Researcher: How does the starting nanobody sit on its target, UPF0342 protein HMPREF9707_00361 from Falseniella ignava? Numbering is sequential along each chain, with no antibody scheme.

Target: MSDTNIYDTANQLEREIRESSQYNALKEAFERIQANETSKKLFEEFSELNVKLQSQQVSGQEMEEADLEKIQALTEQVGLDELISDLILKEQQMSYLINDLNRVITQPLSDLYHK

Starting design: QVQLVESGGGLVQAGGSLRLSCAVSGRILNNIVVGWFRQAPGKEREFVAGILRFAPVTYVADSAKGRFTISRDNAKNSVYLQMDSLKPEDTALYYCAARNFVLFGGWDPEEDYAYWGQGTQVTVSS

Predicted starting complex, target first:
């Protein structure tokens, strides 16, 4: 074992994530959206409003009627957009990779609390 | 706001099939994910499959891949889990659940789901 500290290992993992098929598929999906002004604008509006509404739902806050009308219209457009649908799939696959890695990283803590 | 009711559980022999249904009612936004989770006796609840209401995007967990299919019928506000080639280890209480769709997060963390059904029991005999 070389003179490796934990942060050198973390940096190597970050490089390997950048080389993964999941990351590169997600990157390409993002680039296609950024190159299409219609999809880019729709993606930004949909993402921002969804984050707001999710936060309100989890916290029990009441949602504004104008926002509810807007998310319905945006969602209809998103469902028809092939670039955004592809991004959603790629993001899900990337998220599973990250969740799996997190389970490995946190295993020592899990061992202490769950035997 | 959103109510979920599962149905279709029961007793089935190994190798058999069942179709679970999740009726979704209440104030249903178009921007939701509906997920199926299951909990076997003595185990933690685990993600099985998820589907978007608004786009043809689904995800099936590795343990169920190739055997389970998730689908929806938006006109009936229903989501279905078709379970084929059932094994005794598939025995569990199956829940459907709903959350808002948000980018940059997996569908498998149960803590992101705000609405849950009561569950339907699936028992697979050997």
């Amino acid at each position: 074992m070389s003179d490796t500290n934990i942060y050198d290992t973390a940096n190597q993992l970050e490089r390997e994530i950048r080389e993964s098929s999941q990351y590169n598929a997600l990157k390409e999906a993002f680039e296609r959206i950024q190159a299409n002004e219609t999809s880019k604008k729709l993606f930004e509006e949909f993402s921002e409003l969804n984050v707001k509404l999710q936060s309100q739902q989890v916290s029990g806050q009441e949602m504004e009627e104008a926002d509810l009308e807007k998310i319905q219209a945006l969602t209809e457009q998103v469902g028809l957009d092939e670039l955004i649908s592809d991004l959603i799939l790629k993001e899900q696959q990337m998220s599973y990779l990250i969740n799996d890695l997190n389970r490995v990283i946190t295993q020592p803590l899990s061992d202490l609390y769950h035997k | 706001q959103v109510q979920l009711v599962e149905s279709g559980g029961g007793l089935v022999q190994a190798g058999g099939s069942l179709r679970l249904s999740c009726a979704v009612s209440g104030r249903i936004l178009n921007n939701i994910v509906v997920g199926w989770f299951r909990q076997a006796p003595g185990k933690e609840r685990e993600f099985v499959a998820g589907i978007l209401r608004f786009a043809p995007v689904t995800y099936v967990a590795d343990s169920a891949k190739g055997r389970f299919t998730i689908s929806r019928d938006n006109a009936k506000n229903s989501v279905y889990l078709q379970m084929d080639s059932l094994k005794p280890e598939d025995t569990a209480l199956y829940y459907c659940a709903a959350r808002n769709f948000v980018l940059f997060g997996g569908w498998d963390p149960e803590e992101d789901y705000a609405y849950w059904g009561q569950g339907t029991q699936v028992t697979v005999s050997s």

Modeller: All three CDR loops lie against target helices. Binder Phe54 and Phe101 meet a hydrophobic patch around target Phe46 and Ile88, while CDR3 hydrogen-bonds to target Glu91, Gln92, Ser95 and Asn99. All structures and binding changes here are computed, not measured. Each variant is built on and compared with the best design so far, the template.

Researcher: Do the binder substitutions Phe54→Leu, Gly105→Pro and Asp108→Lys improve, impair or maintain binding?

Modeller: They are predicted to impair it severely. No reliable pose emerges, so causes are inferred. Leucine may cover target Phe46, Thr75, Val78 and Ile88 less fully, proline constrains a backbone that bonded to target Glu91, and lysine replaces a partner of target Asn99.

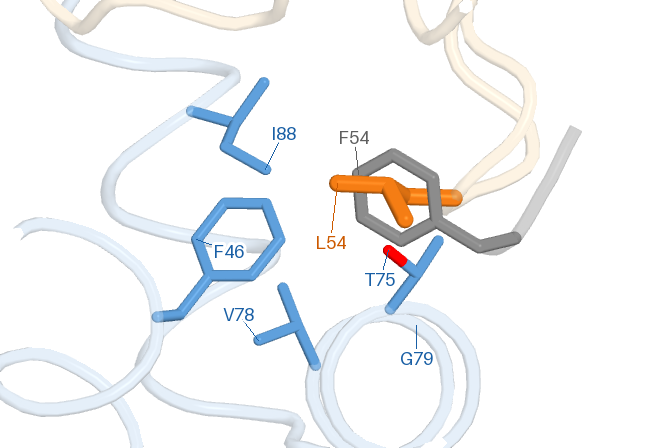
Phe54→Leu, old side chain gray and new orange, with target Phe46, Thr75, Val78 and Ile88 in blue. In every panel, a dashed line is a polar contact in that particular model; some don't hold up in repeat predictions, and the text doesn't count them.

Researcher: Does Phe54→Ile with Tyr59→Glu make it bind better?

Modeller: No, predicted binding is far worse, with no dependable placement. Both positions lose aromatic rings, one from the hydrophobic patch and one from beside target Tyr96. Either loss could matter.

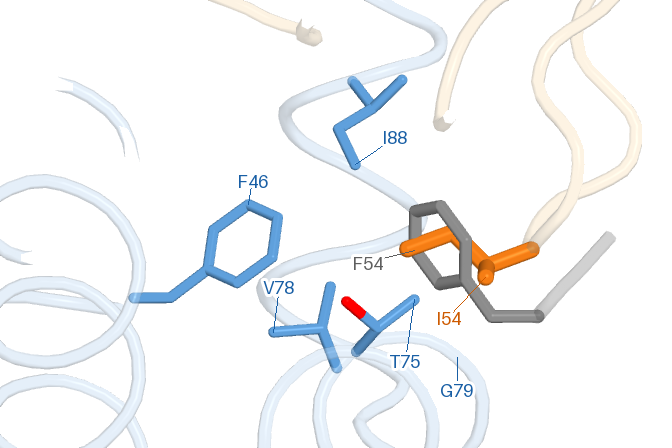
Phe54→Ile among target Phe46, Thr75, Val78 and Ile88.

Researcher: Can I order Arg27→Met, Phe54→Leu and Asp108→Pro without losing binding?

Modeller: No, expect a steep drop, and the pose is uncertain. Methionine cannot keep the salt bridge to target Glu65, and proline may distort CDR3. All three variants so far remove Phe54, which implicates its ring without isolating it.

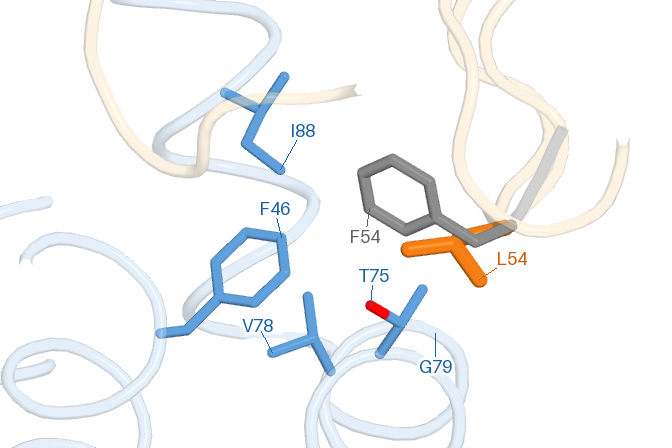
Phe54→Leu laid onto the earlier design's pose, beside target Phe46, Thr75, Val78 and Ile88.

Researcher: What consequence does Leu29→Phe have?

Modeller: Essentially none for predicted binding, so the template stays. In CDR1, leucine rests against target Leu68, whereas phenylalanine only grazes target Gln72. The extra bulk apparently finds nothing to fill.

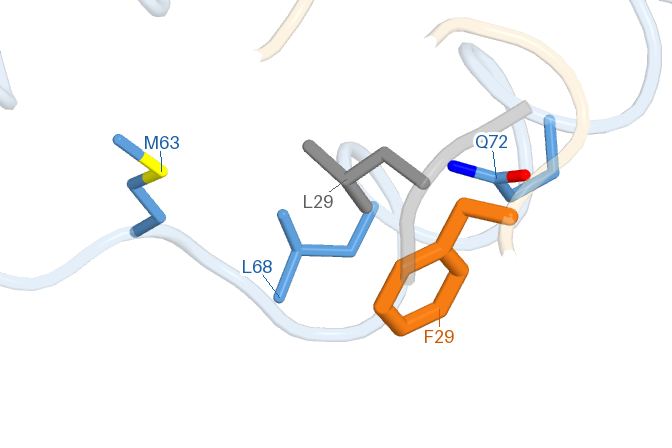
Leu29→Phe near target Met63, Leu68 and Gln72.

Researcher: Can the variant with Tyr59→Thr, Leu103→Phe and Gly105→Lys out-bind the template?

Modeller: Yes, by a wide predicted margin, and it becomes the template. Leu103 touched only target Phe43, while Phe103 nestles among target Phe43, Phe46, Ser47, Ile84, Leu87, Ile88 and Glu91. Thr59 hydrogen-bonds to target Tyr96 in place of packing, and Lys105 loses glycine's bond to target Glu91. Elsewhere, binder Asp62 gains a salt bridge to target Arg103. Filling the largely hydrophobic pocket is the plausible driver, though no substitution is tested alone.

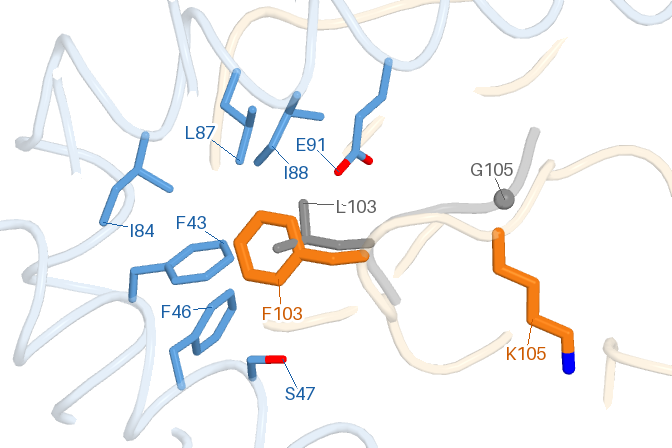
Leu103→Phe and Gly105→Lys with target Phe43, Phe46, Leu87, Ile88 and Glu91.

Researcher: Estimate whether Phe104→Leu improves, impairs or maintains binding.

Modeller: It is expected to maintain binding, and is not carried forward. Leucine gives up target Phe30 and Phe43 but keeps the packing and backbone hydrogen bond with target Glu91, suggesting this ring is dispensable.

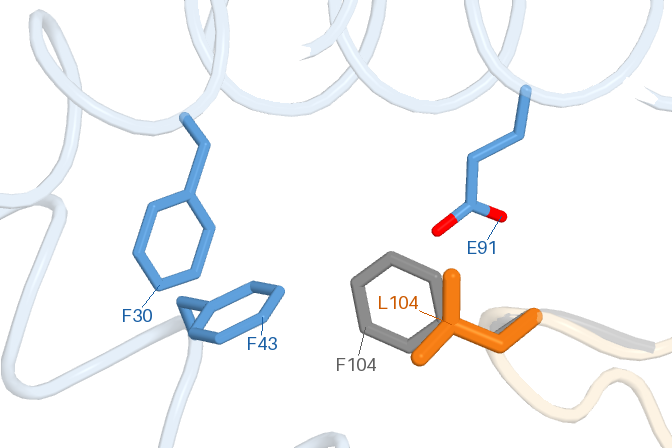
Phe104→Leu beside target Phe30, Phe43 and Glu91.

Researcher: Do Phe103→Ile and Trp107→Ile give better binding?

Modeller: No, modelled binding is worse. Ile103 keeps target Phe43 and Phe46 and adds Asn50, but no longer reaches the target's Ile84, Leu87 or Ile88. Ile107 still lies against target Gln92, as tryptophan did. The likelier cause is that Ile103 is too short to span the pocket.

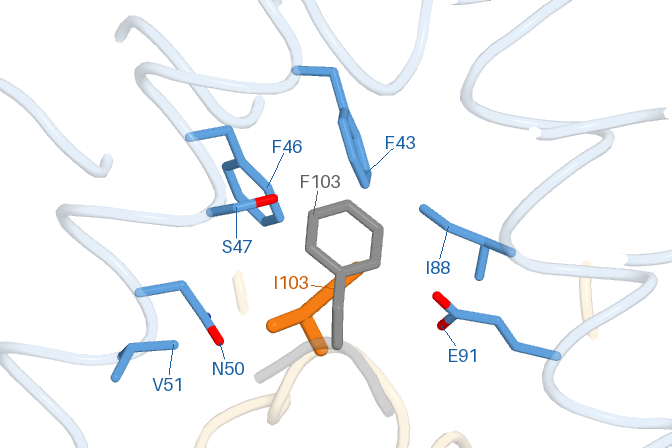
Phe103→Ile with target Phe43, Phe46, Asn50 and Ile88.

Researcher: Is Phe101→Asn with Trp107→Asn safe to order?

Modeller: No, computed binding falls sharply, leaving no trustworthy pose. Phe101 covered target Phe46 and Ile88, and Trp107 leaned on target Gln92. Small polar amides probably replace those broad rings poorly.

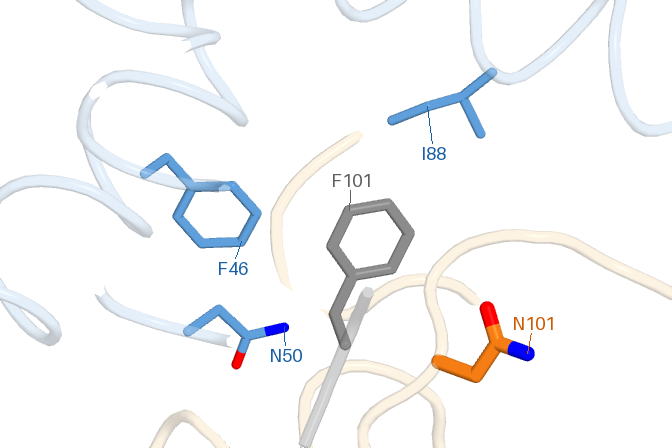
Phe101→Asn near target Phe46, Asn50 and Ile88.

Researcher: What do Thr59→Tyr and Val102→Leu do to binding?

Modeller: It becomes much weaker in the prediction, with no settled arrangement. Thr59 bonded to target Tyr96, and Val102 fitted against target Asn50, Val51 and Gln54. Since the starting design accommodates Tyr59, crowding by the longer leucine is a reasonable but unproven explanation.

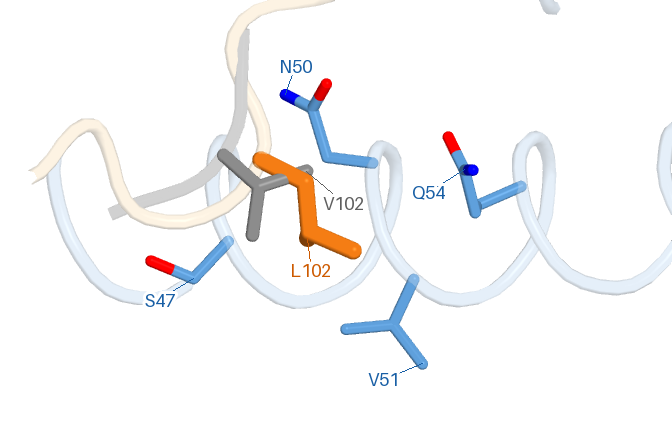
Val102→Leu beside target Ser47, Asn50, Val51 and Gln54.

Researcher: Can Phe103→Ser with Phe104→Tyr beat the template?

Modeller: No, it is predicted to fall far short, and cannot be placed reliably. Serine would leave the hydrophobic pocket mostly empty, while tyrosine adds a hydroxyl where the old ring met target Phe30 and Phe43. Their effects cannot be separated.

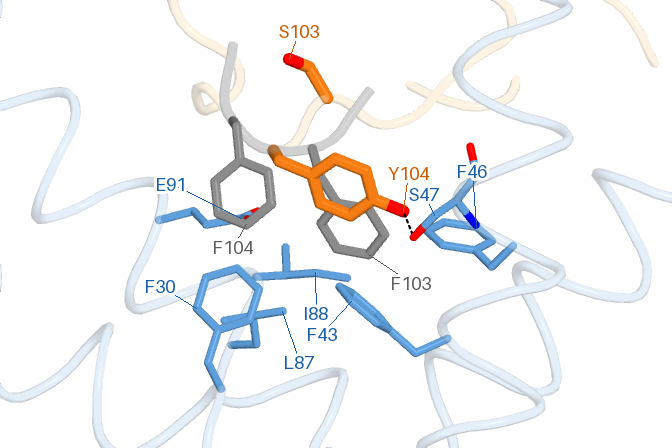
Phe103→Ser and Phe104→Tyr with target Phe30, Phe43, Phe46, Ile88 and Glu91.

Researcher: Would Arg27→Tyr with Asp108→Lys improve, impair or maintain binding?

Modeller: The prediction is impaired binding. Tyr27 trades the salt bridge with target Glu65 for contact with target Leu68. Asp108 only brushed target Asn99, whereas Lys108 meets target Tyr96 and brings positive charge near target Arg103, whose bridge to binder Asp62 disappears. Poorer charge pairing may explain the decline.

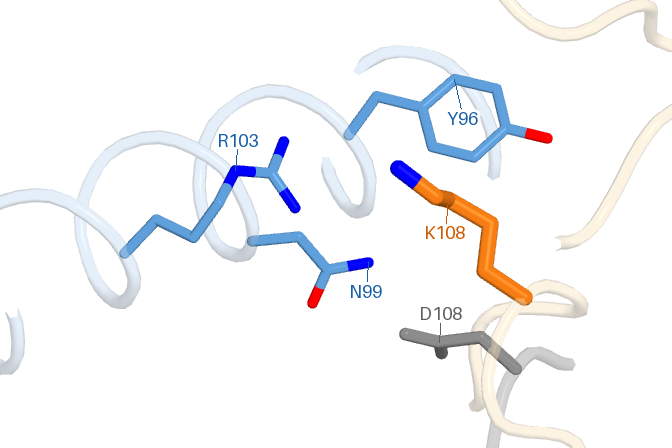
Asp108→Lys near target Tyr96, Asn99 and Arg103.

Researcher: Does Tyr115→Arg make it bind better?

Modeller: Yes, predicted binding goes up, and this is the new template. Tyrosine skimmed target Gln57, and arginine has no lasting target contact, so local contacts do not explain the gain. It may be indirect: binder Val57 and Thr59 now engage target Gln92, although binder Asn100 loses a backbone bond to target Gln57.

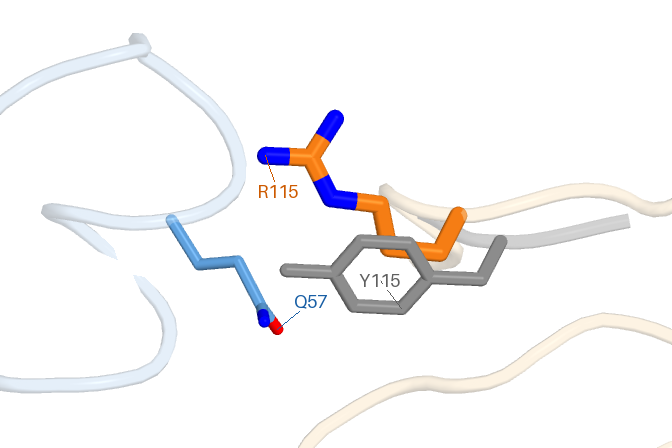
Tyr115→Arg with target Gln57.

Researcher: Can I order Ala114→Leu without worrying about binding?

Modeller: No, binding is expected to drop. Leucine keeps alanine's contact with target Gln57 and adds target Val58, but those new contacts with target Gln92 vanish, as does binder Asn100's backbone bond to target Gln54. Bulk here may nudge the binder out of position.

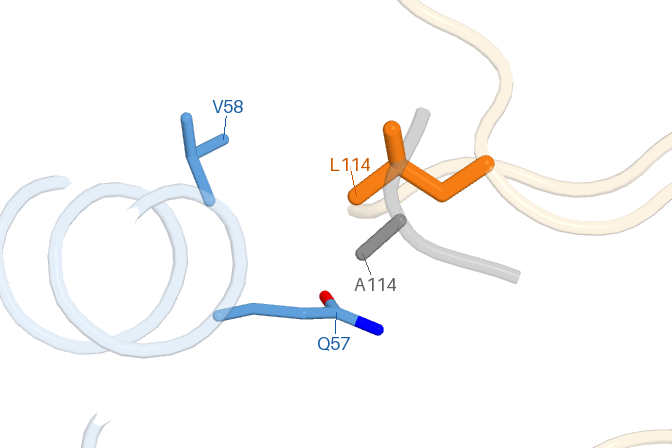
Ala114→Leu beside target Gln57 and Val58.

Researcher: What is the consequence of Thr59→Tyr with Asn100→Leu?

Modeller: Modelled binding becomes stronger, and both enter the template. Leu100 keeps the backbone bond to target Gln54 and extends its packing to target Leu53 and Gln57, suggesting a nonpolar side chain suits this helix face. Tyr59 exchanges a hydrogen bond to target Gln92 for contact with target Ser95 and Tyr96. Either could contribute, and tyrosine's acceptance here casts more suspicion on the earlier Val102→Leu.

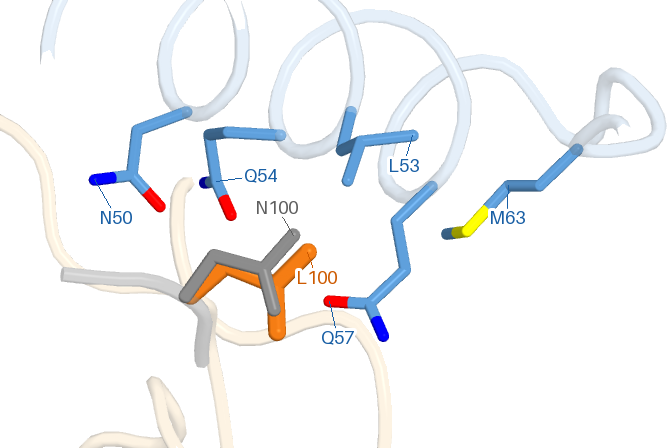
Asn100→Leu among target Asn50, Leu53, Gln54 and Gln57.

Researcher: Can Phe103→Asn with Trp107→Asn out-bind that template?

Modeller: No, it falls far behind in predicted binding and lacks a credible pose. Trp107 only grazed target Ser95 in this template, so placing a polar amide in Phe103's hydrophobic pocket seems the greater cost.

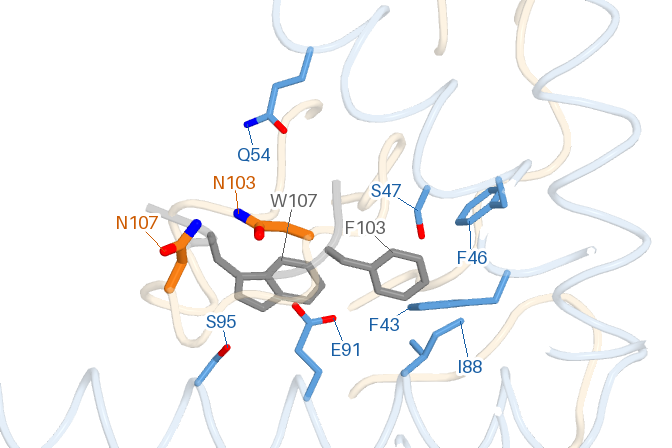
Phe103→Asn and Trp107→Asn with target Phe43, Phe46, Ile88, Glu91 and Ser95.

Researcher: Estimate how Ile28→Leu with Ala114→Ser affects binding.

Modeller: Expect it to be greatly impaired. Leu28 loses isoleucine's backbone bond to target Gln72 and hardly reaches it. Ser114 stays against target Gln57 and adds a hydrogen bond. Despite some gains elsewhere, binder Thr58 and Leu100 lose backbone bonds to target Gln92 and Gln54, respectively, suggesting an unfavorable shift across the interface.

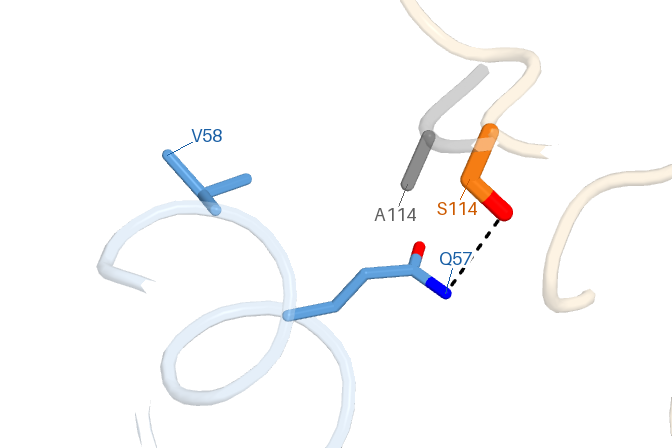
Ala114→Ser beside target Gln57 and Val58.

Researcher: Does Phe101→Tyr improve binding?

Modeller: No, predicted binding stays about the same, so Phe101 remains. Tyrosine keeps target Phe46, loses target Ile88 and hydrogen-bonds to target Glu91, apparently an even exchange.

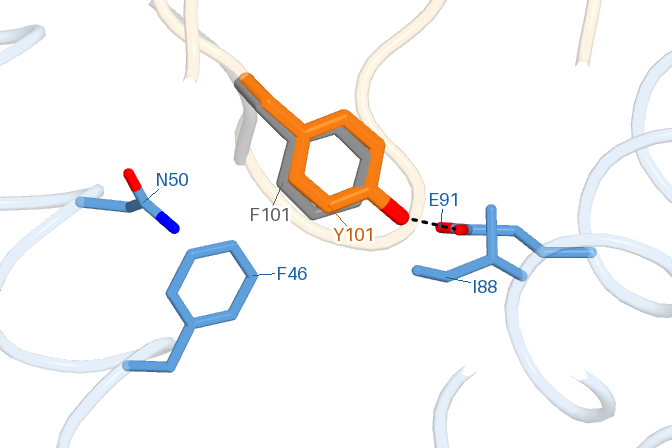
Phe101→Tyr with target Phe46, Asn50, Ile88 and Glu91.

Researcher: Which design is best overall?

Modeller: The one carrying Asn100→Leu, Leu103→Phe, Gly105→Lys and Tyr115→Arg, with position 59 back to tyrosine. It is predicted to bind far better than the start, with a confidently modelled interface.

Final design: QVQLVESGGGLVQAGGSLRLSCAVSGRILNNIVVGWFRQAPGKEREFVAGILRFAPVTYVADSAKGRFTISRDNAKNSVYLQMDSLKPEDTALYYCAARLFVFFKGWDPEEDYARWGQGTQVTVSS

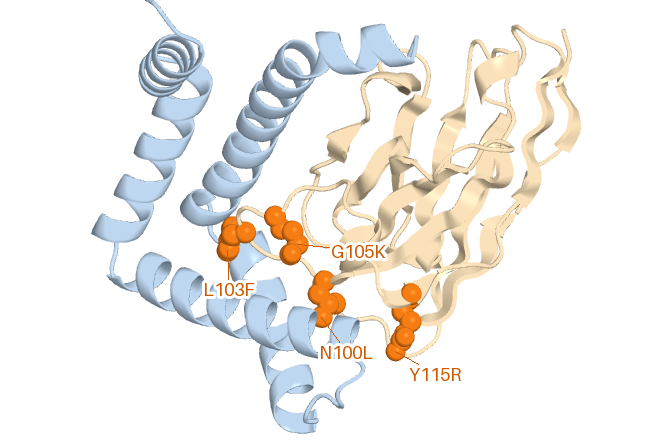
The final complex, target pale blue and binder pale orange, with side chains that differ from the start as orange spheres.

Researcher: What does this target want from a binder?

Modeller: The predictions favor aromatic rings on the hydrophobic surface around target Phe43, Phe46 and Ile88: binder Phe103 spanning the pocket, Phe54 alongside, and phenylalanine or tyrosine at 101. They also favor Leu100 and compact Val102 against the helix bearing target Gln54, and Tyr59 against target Tyr96. At the edges, binder Arg27 and Asp62 pair with target Glu65 and Arg103. Binder positions 29 and 104 accept leucine or phenylalanine, and Arg115 is favored without a steady contact.

They argue against smaller or polar replacements for the three core rings, leucine at binder 102 or 114, lysine at 108 near target Arg103, and changes that disturb backbone bonds to target Gln54, Gln72 and Gln92. Most of these warnings come from combined substitutions, so the blame on any one position remains an inference.